A tryptophan lies among the strands that make up this binding site, with a leucine, a valine and tyrosines for company and charged side chains nearby. It belongs to a fluoroacetyl-CoA-specific thioesterase-like domain-containing protein from Thermofilaceae, and the binder is a nanobody of 119 residues.

Target sequence: MSQGETFSRLYTVSREHIAKHVSLEGTGILSTPSMIAFMEEASRIFLDGKLPESQTTVGVHIDVYHVAPALLGSQVEIRGRVLRDTGKRVVLWLEAWCGETLIGYAVHERAVIDKKEYASRIISMIATKMGG

Starting nanobody: QVKLQESGGGLVQPGGSLRLSCASSVPVRDLPLLGWYRQAPGKQRELVAGIGRSGFTFYADSVKGRFTISRDDAKNTVFLQMNSLTTEDTAVYYCNAFRFAGRGLGDYWGQGTQVTVSS

A model of the two together, with the target as the first chain:
């Protein structure tokens, strides 16, 4: 359904997103985990717009390269393309850009889930652990 | 303008192997995403395998462990090694290159090569 579609989403690098171990006081650079979080959220929000309210997606794989820094306060654009959509699984190509600089890229796979069924499985898992 | 040309398709028996090639008119090292797709009669074109600029690869579940994508930057060529073929692999196979804006949105396809797996 969504195969071949592209999307983008803008994120601002805030203090919660910086790599503290290499950042200077009063400045900072985007951490790899935060770049990945931007990629996942952009993908989820785009796919949620294509799905009925009863469904969403969860990440099952990401293979990512973080290839350049982005400073605290700058904007990072996540650009995505749906490479494959089987209805149950979606594979995405993702790029992160700061201005004209490519800062990262990834292949990302998400599974389509039914929200109620997924919640029931989690509740059942919790009950088994607590009861057993 | 990126031009892609596939070759290496043909008729093969189940269990057999084929190697597909895709020649590019520009250096493949300059293309951030290269891939192989296939389309069987009456079905939508589907991803088979992809390879990024860094060399990382990814595969459709149906071909994992049987197919290998690779590239040779010196030859400006992308390959798909296909082993343990089944009749379900029968399709036209297309080479693809993709890039995002900054240099224009680029989605480039070859004309395709037929792979037929039949006993």
């Amino acid at each position: 359904m969504s195969q071949g579609e592209t999307f983008s989403r803008l994120y601002t690098v805030s203090r919660e997103h910086i790599a503290k171990h290499v950042s200077l006081e009063g400045t900072g650079i985007l951490s790899t985990p935060s770049m990945i979080a931007f990629m996942e959220e952009a993908s989820r929000i785009f796919l949620d717009g294509k799905l009925p309210e009863s469904q969403t997606t969860v990440g099952v794989h990401i293979d990512v390269y973080h290839v350049a820094p982005a400073l605290l306060g700058s904007q990072v654009e996540i650009r995505g393309r749906v490479l494959r959509d089987t209805g149950k699984r979606v594979v995405l190509w993702l790029e992160a850009w700061c201005g004209e600089t490519l800062i990262g890229y990834a292949v990302h796979e998400r599974a389509v889930i039914d929200k109620k069924e997924y919640a029931s499985r989690i509740i059942s898992m919790i009950a088994t652990k607590m009861g057993g | 303008q990126v031009k892609l040309q596939e070759s290496g398709g043909g008729l093969v028996q189940p269990g057999g192997s084929l190697r597909l090639s895709c020649a590019s008119s520009v250096p493949v090292r300059d293309l951030p995403l290269l891939g192989w797709y296939r389309q069987a009669p009456g079905k939508q074109r589907e991803l088979v395998a992809g390879i990024g600029r860094s060399g990382f690869t990814f595969y459709a579940d149906s071909v994992k462990g049987r197919f290998t994508i690779s590239r040779d930057d010196a030859k400006n060529t992308v390959f798909l090694q296909m082993n343990s073929l089944t009749t379900e692999d029968t399709a036209v196979y297309y080479c693809n290159a993709f890039r995002f804006a900054g240099r224009g949105l680029g989605d480039y396809w070859g004309q395709g090569t037929q792979v037929t797996v039949s006993s």

Every structure and outcome here is a computed prediction, and none has been tested experimentally. Numbering runs sequentially along each chain, with no antibody scheme.

That tryptophan is the target's W93, and at the start the nanobody meets it with L33 from CDR1, F56 from CDR2 and F98 from CDR3. Edits are always to the nanobody. Each variant is built from and compared with the template, meaning the best design so far.

Q: In CDR3, F100 rests against the target's T6, R79, G80 and E95. What does F100G do?

A: Predicted affinity falls sharply, and the nanobody can no longer be placed with confidence. Glycine removes the whole side chain and loosens the backbone, so both packing and loop shape may suffer.

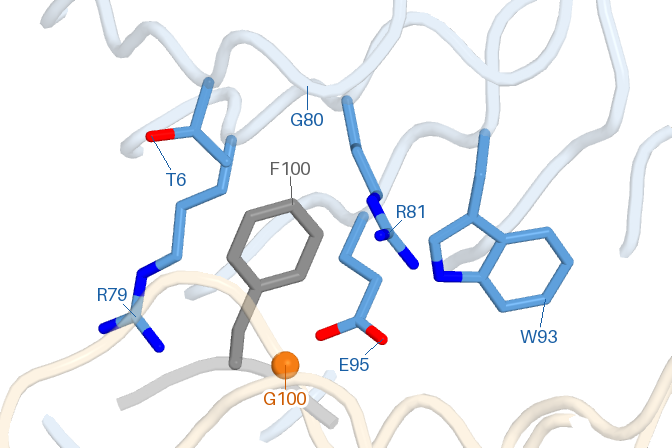
F100G overlaid on the template's pose near target T6, R79, G80 and E95, with the old side chain in gray, the new residue in orange and target residues in blue. Throughout, dashed lines are the polar contacts of just the one model drawn; the description keeps to bonds found in a majority of the models.

Q: F58, in CDR2, covers the target's L83 and V107. How does F58M fare?

A: The modelled interaction gets weaker, with no reliable pose to inspect. Methionine is also hydrophobic, but its flexible chain may cover this patch less well than a flat ring.

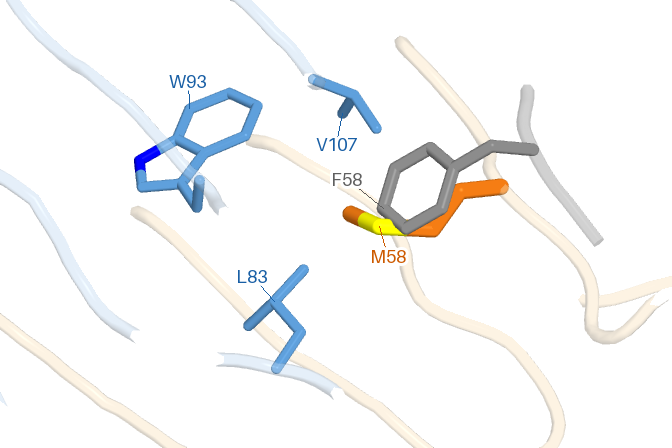
F58M beside target L83, W93 and V107.

Q: S54 touches the target's Y65 and hydrogen bonds to its Y105. What about S54A+F58L+F100Y, which also replaces the rings by target L83 and R79?

A: This variant comes out far behind in the prediction. Its placement is uncertain, and the cost of losing the serine hydroxyl cannot be separated from that of changing either ring.

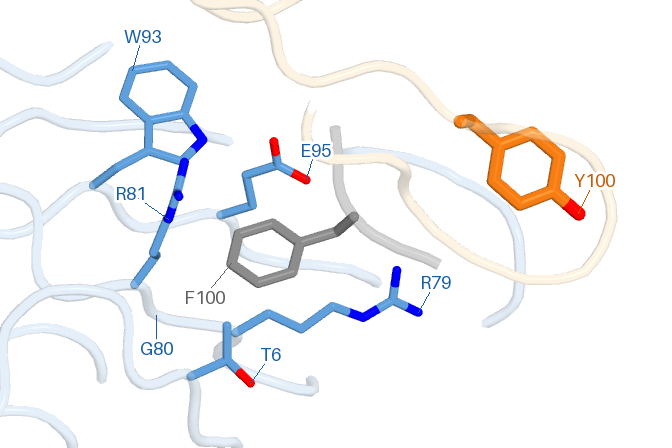
F100Y overlaid on the template's pose near target T6, R79 and E95.

Q: F56 spans the target's D63, Y65, W93, Y105 and V107, while F98 leans on its R81 and W93. What follows from F56W+F98D?

A: Predicted binding is reduced, and no clear pose emerges. Tryptophan may be too bulky, or aspartate a poor partner for target W93, or both.

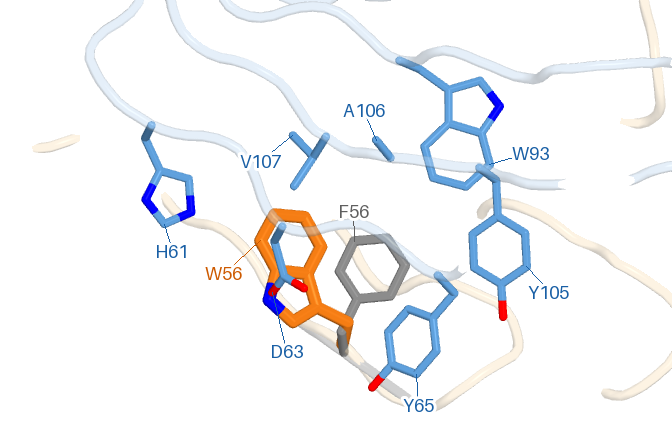
F56W overlaid on the template's pose among target D63, Y65, W93, Y105 and V107.

Q: S54I+A101E changes the serine by the target's Y65 and Y105, plus a CDR3 alanine with no steady contact. What happens?

A: Predicted binding is essentially unchanged, and the template stays. I54 only grazes the tyrosines, and E101 finds no lasting partner. The serine's hydrogen bond seems dispensable in this pose, unless the edits offset each other.

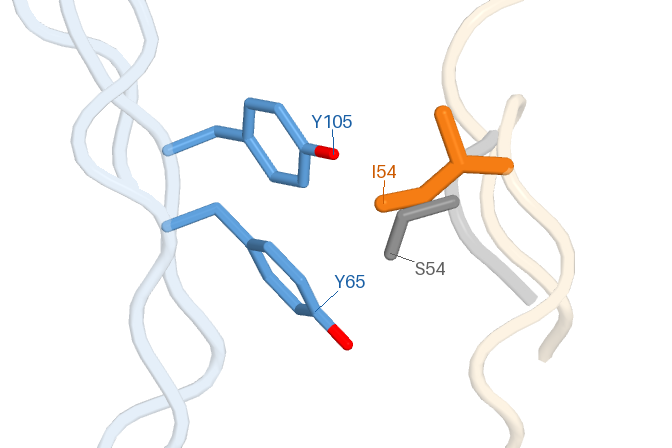
S54I next to target Y65 and Y105.

Q: R53 just brushes the target's L102. How does R53Q+S54I+F100L do, given that it also alters the contacts at the target's tyrosines and around its R79?

A: It is predicted to destabilize the complex greatly, leaving no trustworthy pose. Since S54I is tolerated in the previous variant, suspicion falls on the other edits, though neither is isolated here.

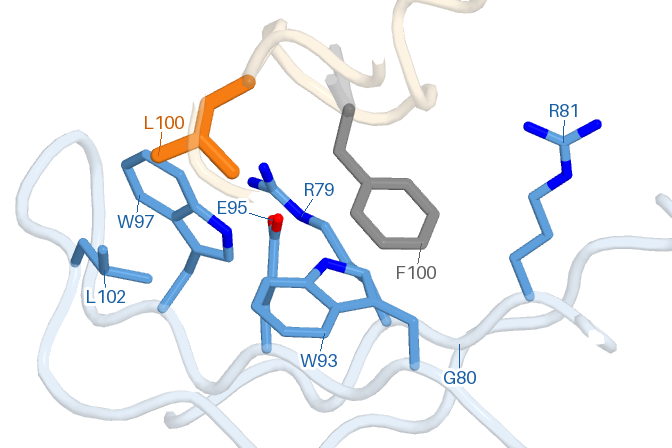
F100L near target R79, E95, W97 and L102.

Q: What if F100E alone puts an acid where the ring meets the target's R79 and E95?

A: Predicted affinity falls, and the binding geometry is unresolved. Glutamate could in principle pair with target R79, but it gives up the ring's broad surface and may be repelled by target E95.

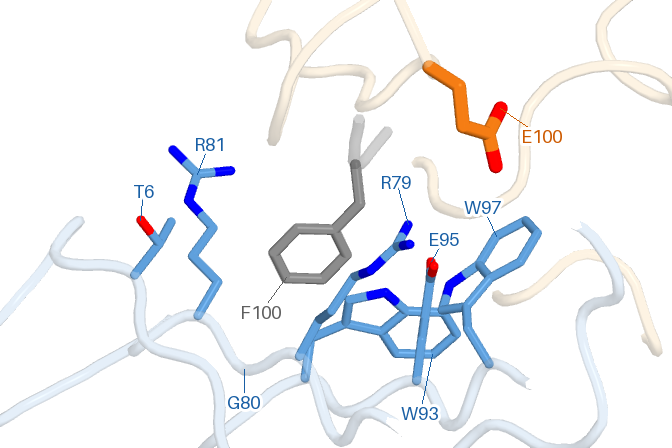
F100E overlaid on the template's pose near target R79, R81 and E95.

Q: And F100L alone, which keeps a hydrophobic side chain at the position facing target T6, R79, G80 and E95?

A: It comes out behind in the prediction. The pose shifts, taking L100 to the target's L102 and Y105. The nanobody's P32 gains target W93 and Y105, its R53 replaces its F56 against target Y65, and its R45 loses a backbone hydrogen bond to target Q3. Hydrophobicity alone apparently cannot hold the original arrangement.

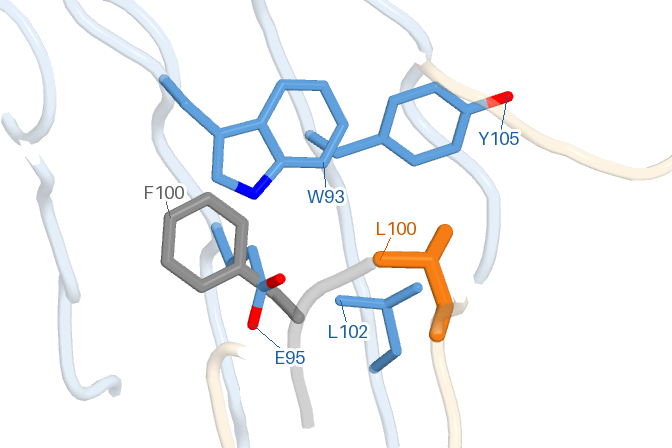
F100L near target L102 and Y105, with the template overlaid on the new pose.

Q: F98 lies against the target's R81 and W93. What does F98D do by itself?

A: The modelled interaction gets much weaker, with no dependable pose. A possible charge pair with the arginine seems a poor trade for a ring against the tryptophan. The contacts do not explain why the loss is milder alongside F56W.

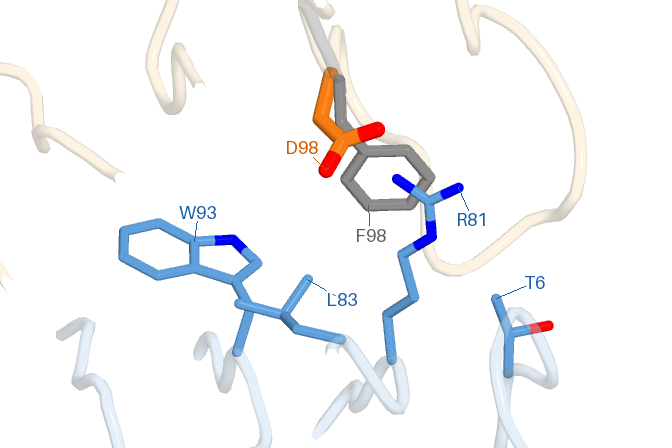
F98D overlaid on the template's pose near target R81, L83 and W93.

Q: F100Y adds just a hydroxyl to the ring by the target's T6, R79, G80 and E95. What is the effect?

A: Predicted binding is reduced, and the nanobody's position becomes doubtful. The hydroxyl may lack room or a hydrogen bonding partner in this spot.

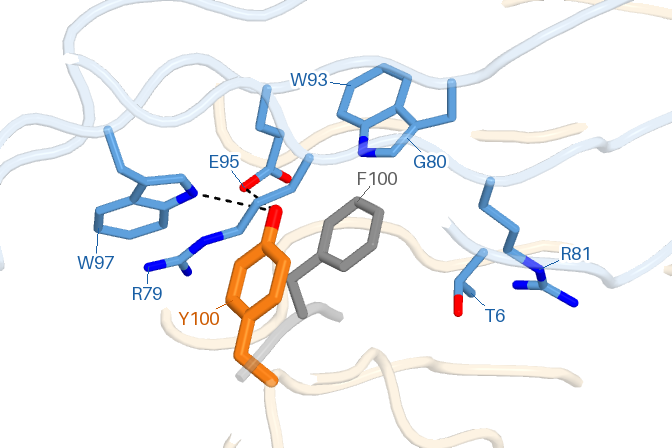
F100Y among target T6, R79, G80 and E95.

Q: S54M+F56L+F98E changes the CDR2 residues on the target's Y65 and Y105, along with the CDR3 ring on its R81 and W93. Where does that land?

A: Far behind the template in the prediction, and without a convincing pose. Removing both phenylalanines from target W93 is a plausible cause, in line with F98D, but the methionine could contribute too.

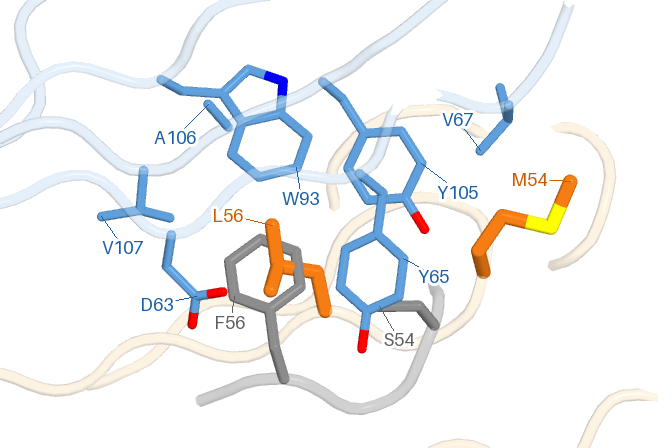
F56L and S54M near target D63, Y65, W93 and Y105.

Q: F100N offers a small, neutral amide in place of the ring beside target R79 and E95. How does it compare?

A: Predicted affinity falls. The pose shifts much as with leucine: N100 reaches target L102, P32 meets target W93 and Y105, and R53 takes over target Y65 from F56. Every single edit tried at 100 loses ground, suggesting that the starting pose relies on phenylalanine's particular shape.

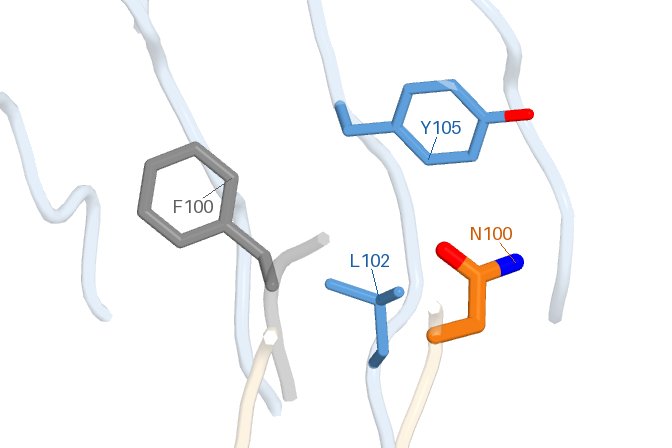
F100N near target L102 and Y105, with the template overlaid on the new pose.

Q: Over in CDR1, L33 touches the target's L83 and W93. What comes of L33F?

A: Predicted affinity rises sharply, and this variant becomes the template. F33 keeps both contacts and reaches target V107, while P32 settles against target W93. F58 moves from the target's L83 and V107 to its R84 and V91, and F56 leaves target Y65. The larger ring probably fills the hydrophobic centre more completely.

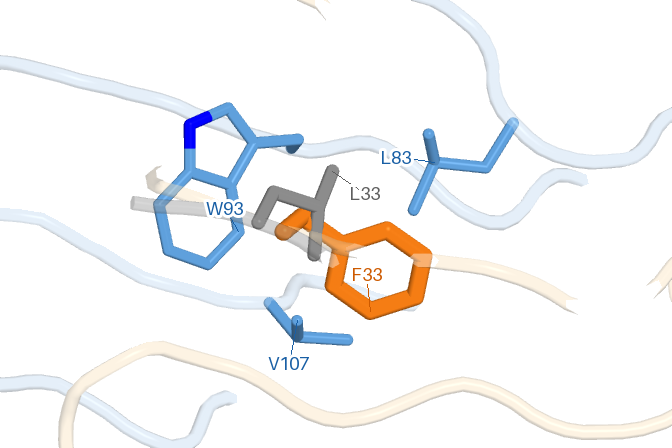
L33F against target L83, W93 and V107.

Q: G52 and R103 have no steady target contact, and F100 now lies against target T6, R79, G80, R81 and E95. What does G52S+F100E+R103K do?

A: The modelled interaction gets stronger, and all three edits join the template. In a shifted pose, S52 hydrogen bonds to target D63 and touches target V107, and E100 hydrogen bonds to target Y105. K103 lies against target T101 and forms a backbone-to-backbone hydrogen bond with target L102.

Elsewhere, P32 gains target Y105, and R53 replaces S54 against target Y65. The framework's L47 switches its backbone hydrogen bond from the target's R84 to its Q3, and E46 loses a salt bridge to that arginine. F100E alone is a setback on the starting design, so its value probably depends on the surrounding residues and the pose. No single edit can take the credit.

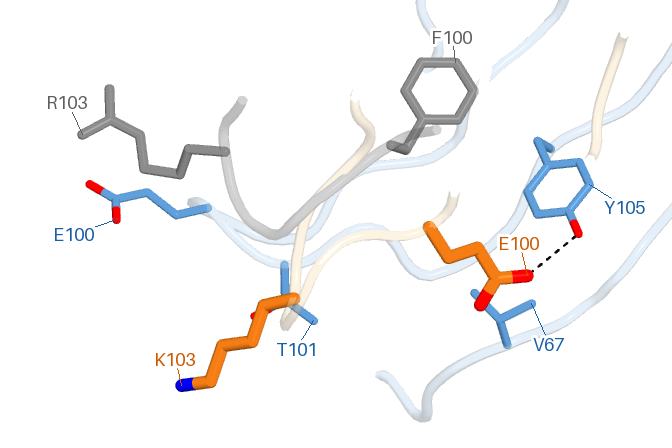
F100E and R103K near target T101 and Y105, with the previous template overlaid on the new pose.

Q: R53 now lies along target Y65 and hydrogen bonds to target Y105. F58 covers the target's L83, R84 and V91, and G104 skims its W97 and L102. What about R53F+F58L+G104L?

A: Predicted binding is greatly reduced, and the pose is uncertain. Phenylalanine cannot make arginine's side-chain hydrogen bonds, L58 offers less surface, and L104 may strain a loop that needs glycine's flexibility. Any of these could be responsible.

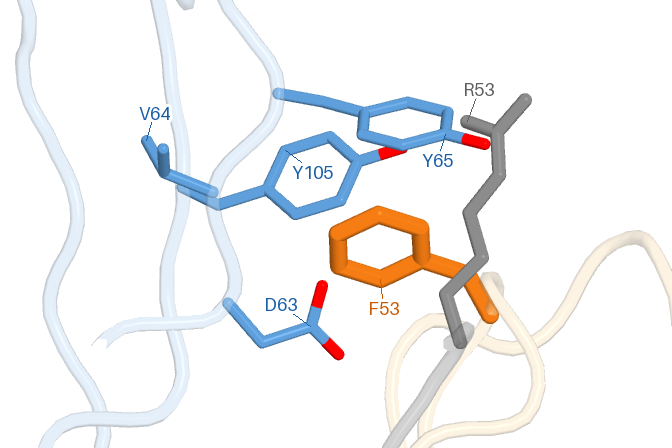
R53F near target D63, Y65 and Y105.

Q: S52 bonds to target D63, F56 sits on target H61 and V107, and F58 on target L83, R84 and V91. How does S52A+F56V+F58Y turn out?

A: The modelled interaction gets far weaker. A52 loses the hydrogen bond and hardly reaches the target, and V56 retains only target H61. Y58 hydrogen bonds to that histidine and touches target V91 and V107. F33 also gains target V107, but the backbone hydrogen bonds from L47 to target Q3 and from S54 to target D63 disappear. The new contacts apparently cannot repay the lost bonds and packing.

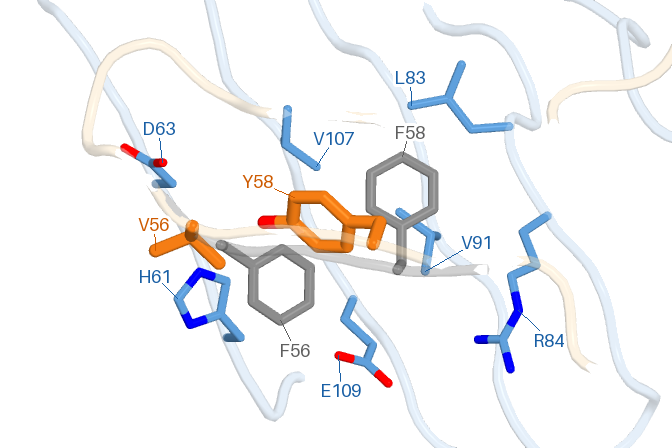
F58Y and F56V near target H61, V91 and V107.

Q: F33 now contacts the target's L83 and W93, while D107 in CDR3 has no steady partner. What does F33L+D107E do?

A: The pair is predicted to stabilize the complex and is carried forward. L33 touches the same target residues, and E107 forms a salt bridge with target R81, as D107 does in the starting pose. Some contacts go: S52's packing and S54's backbone hydrogen bond at target D63, and L105's contact with target W93.

Glutamate's extra carbon plausibly restores the reach to the arginine. Meanwhile F33, which does not touch target V107 in the previous template, may have lost its advantage when the pose shifted. Neither edit is tested alone in this setting.

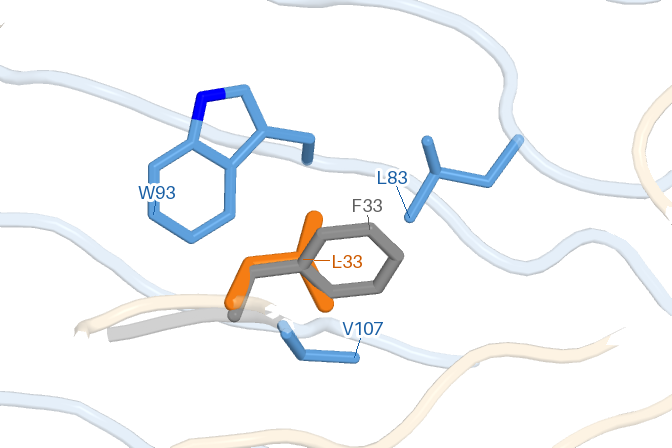
F33L beside target L83, W93 and V107.

This last variant is the best overall, far ahead of the start in the prediction and with a confidently modelled interface. With position 33 back to leucine, its net edits are G52S+F100E+R103K+D107E.

Final nanobody: QVKLQESGGGLVQPGGSLRLSCASSVPVRDLPLLGWYRQAPGKQRELVAGISRSGFTFYADSVKGRFTISRDDAKNTVFLQMNSLTTEDTAVYYCNAFREAGKGLGEYWGQGTQVTVSS

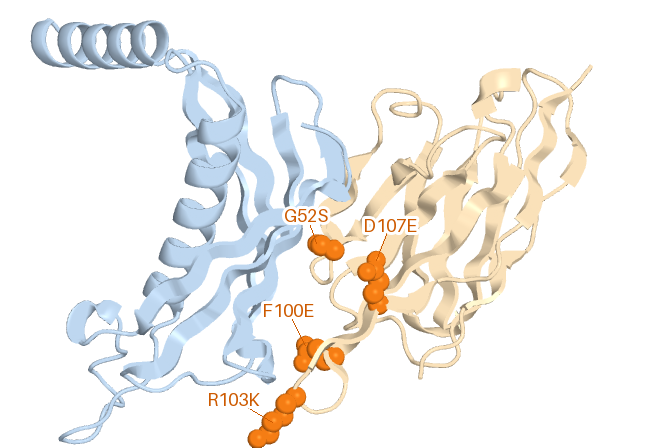
The whole final complex, with the target in pale blue, the nanobody in pale orange and the side chains that differ from the start as orange spheres.

The predictions favor a binder that covers the target's W93, L83, V91 and V107 with hydrophobic side chains. Here that means P32, leucine or phenylalanine at 33 depending on the pose, and phenylalanines at 56, 58 and 98. Single edits support the rings at 58 and 98, whereas the evidence for 56 comes only from combinations. The nanobody's L105 adds cover over the target's E95, W97 and L102.

Around that centre, they favor polar groups that can reach a partner: serines at 52 and 54 for target D63, R53 and E100 for target Y105, E107 for target R81, and the framework's D61 for target R84. Backbone hydrogen bonds tie L47, Y59 and K103 to the target's Q3, R84 and L102, respectively.

The predictions argue against an acid at 98, methionine at 58, and stripping several CDR2 contacts at once. Position 100 has to be chosen with the pose in mind: phenylalanine is preferred where it faces the target's R79 and E95, and glutamate appears in an improved design only alongside other edits, where it faces the target's Y105.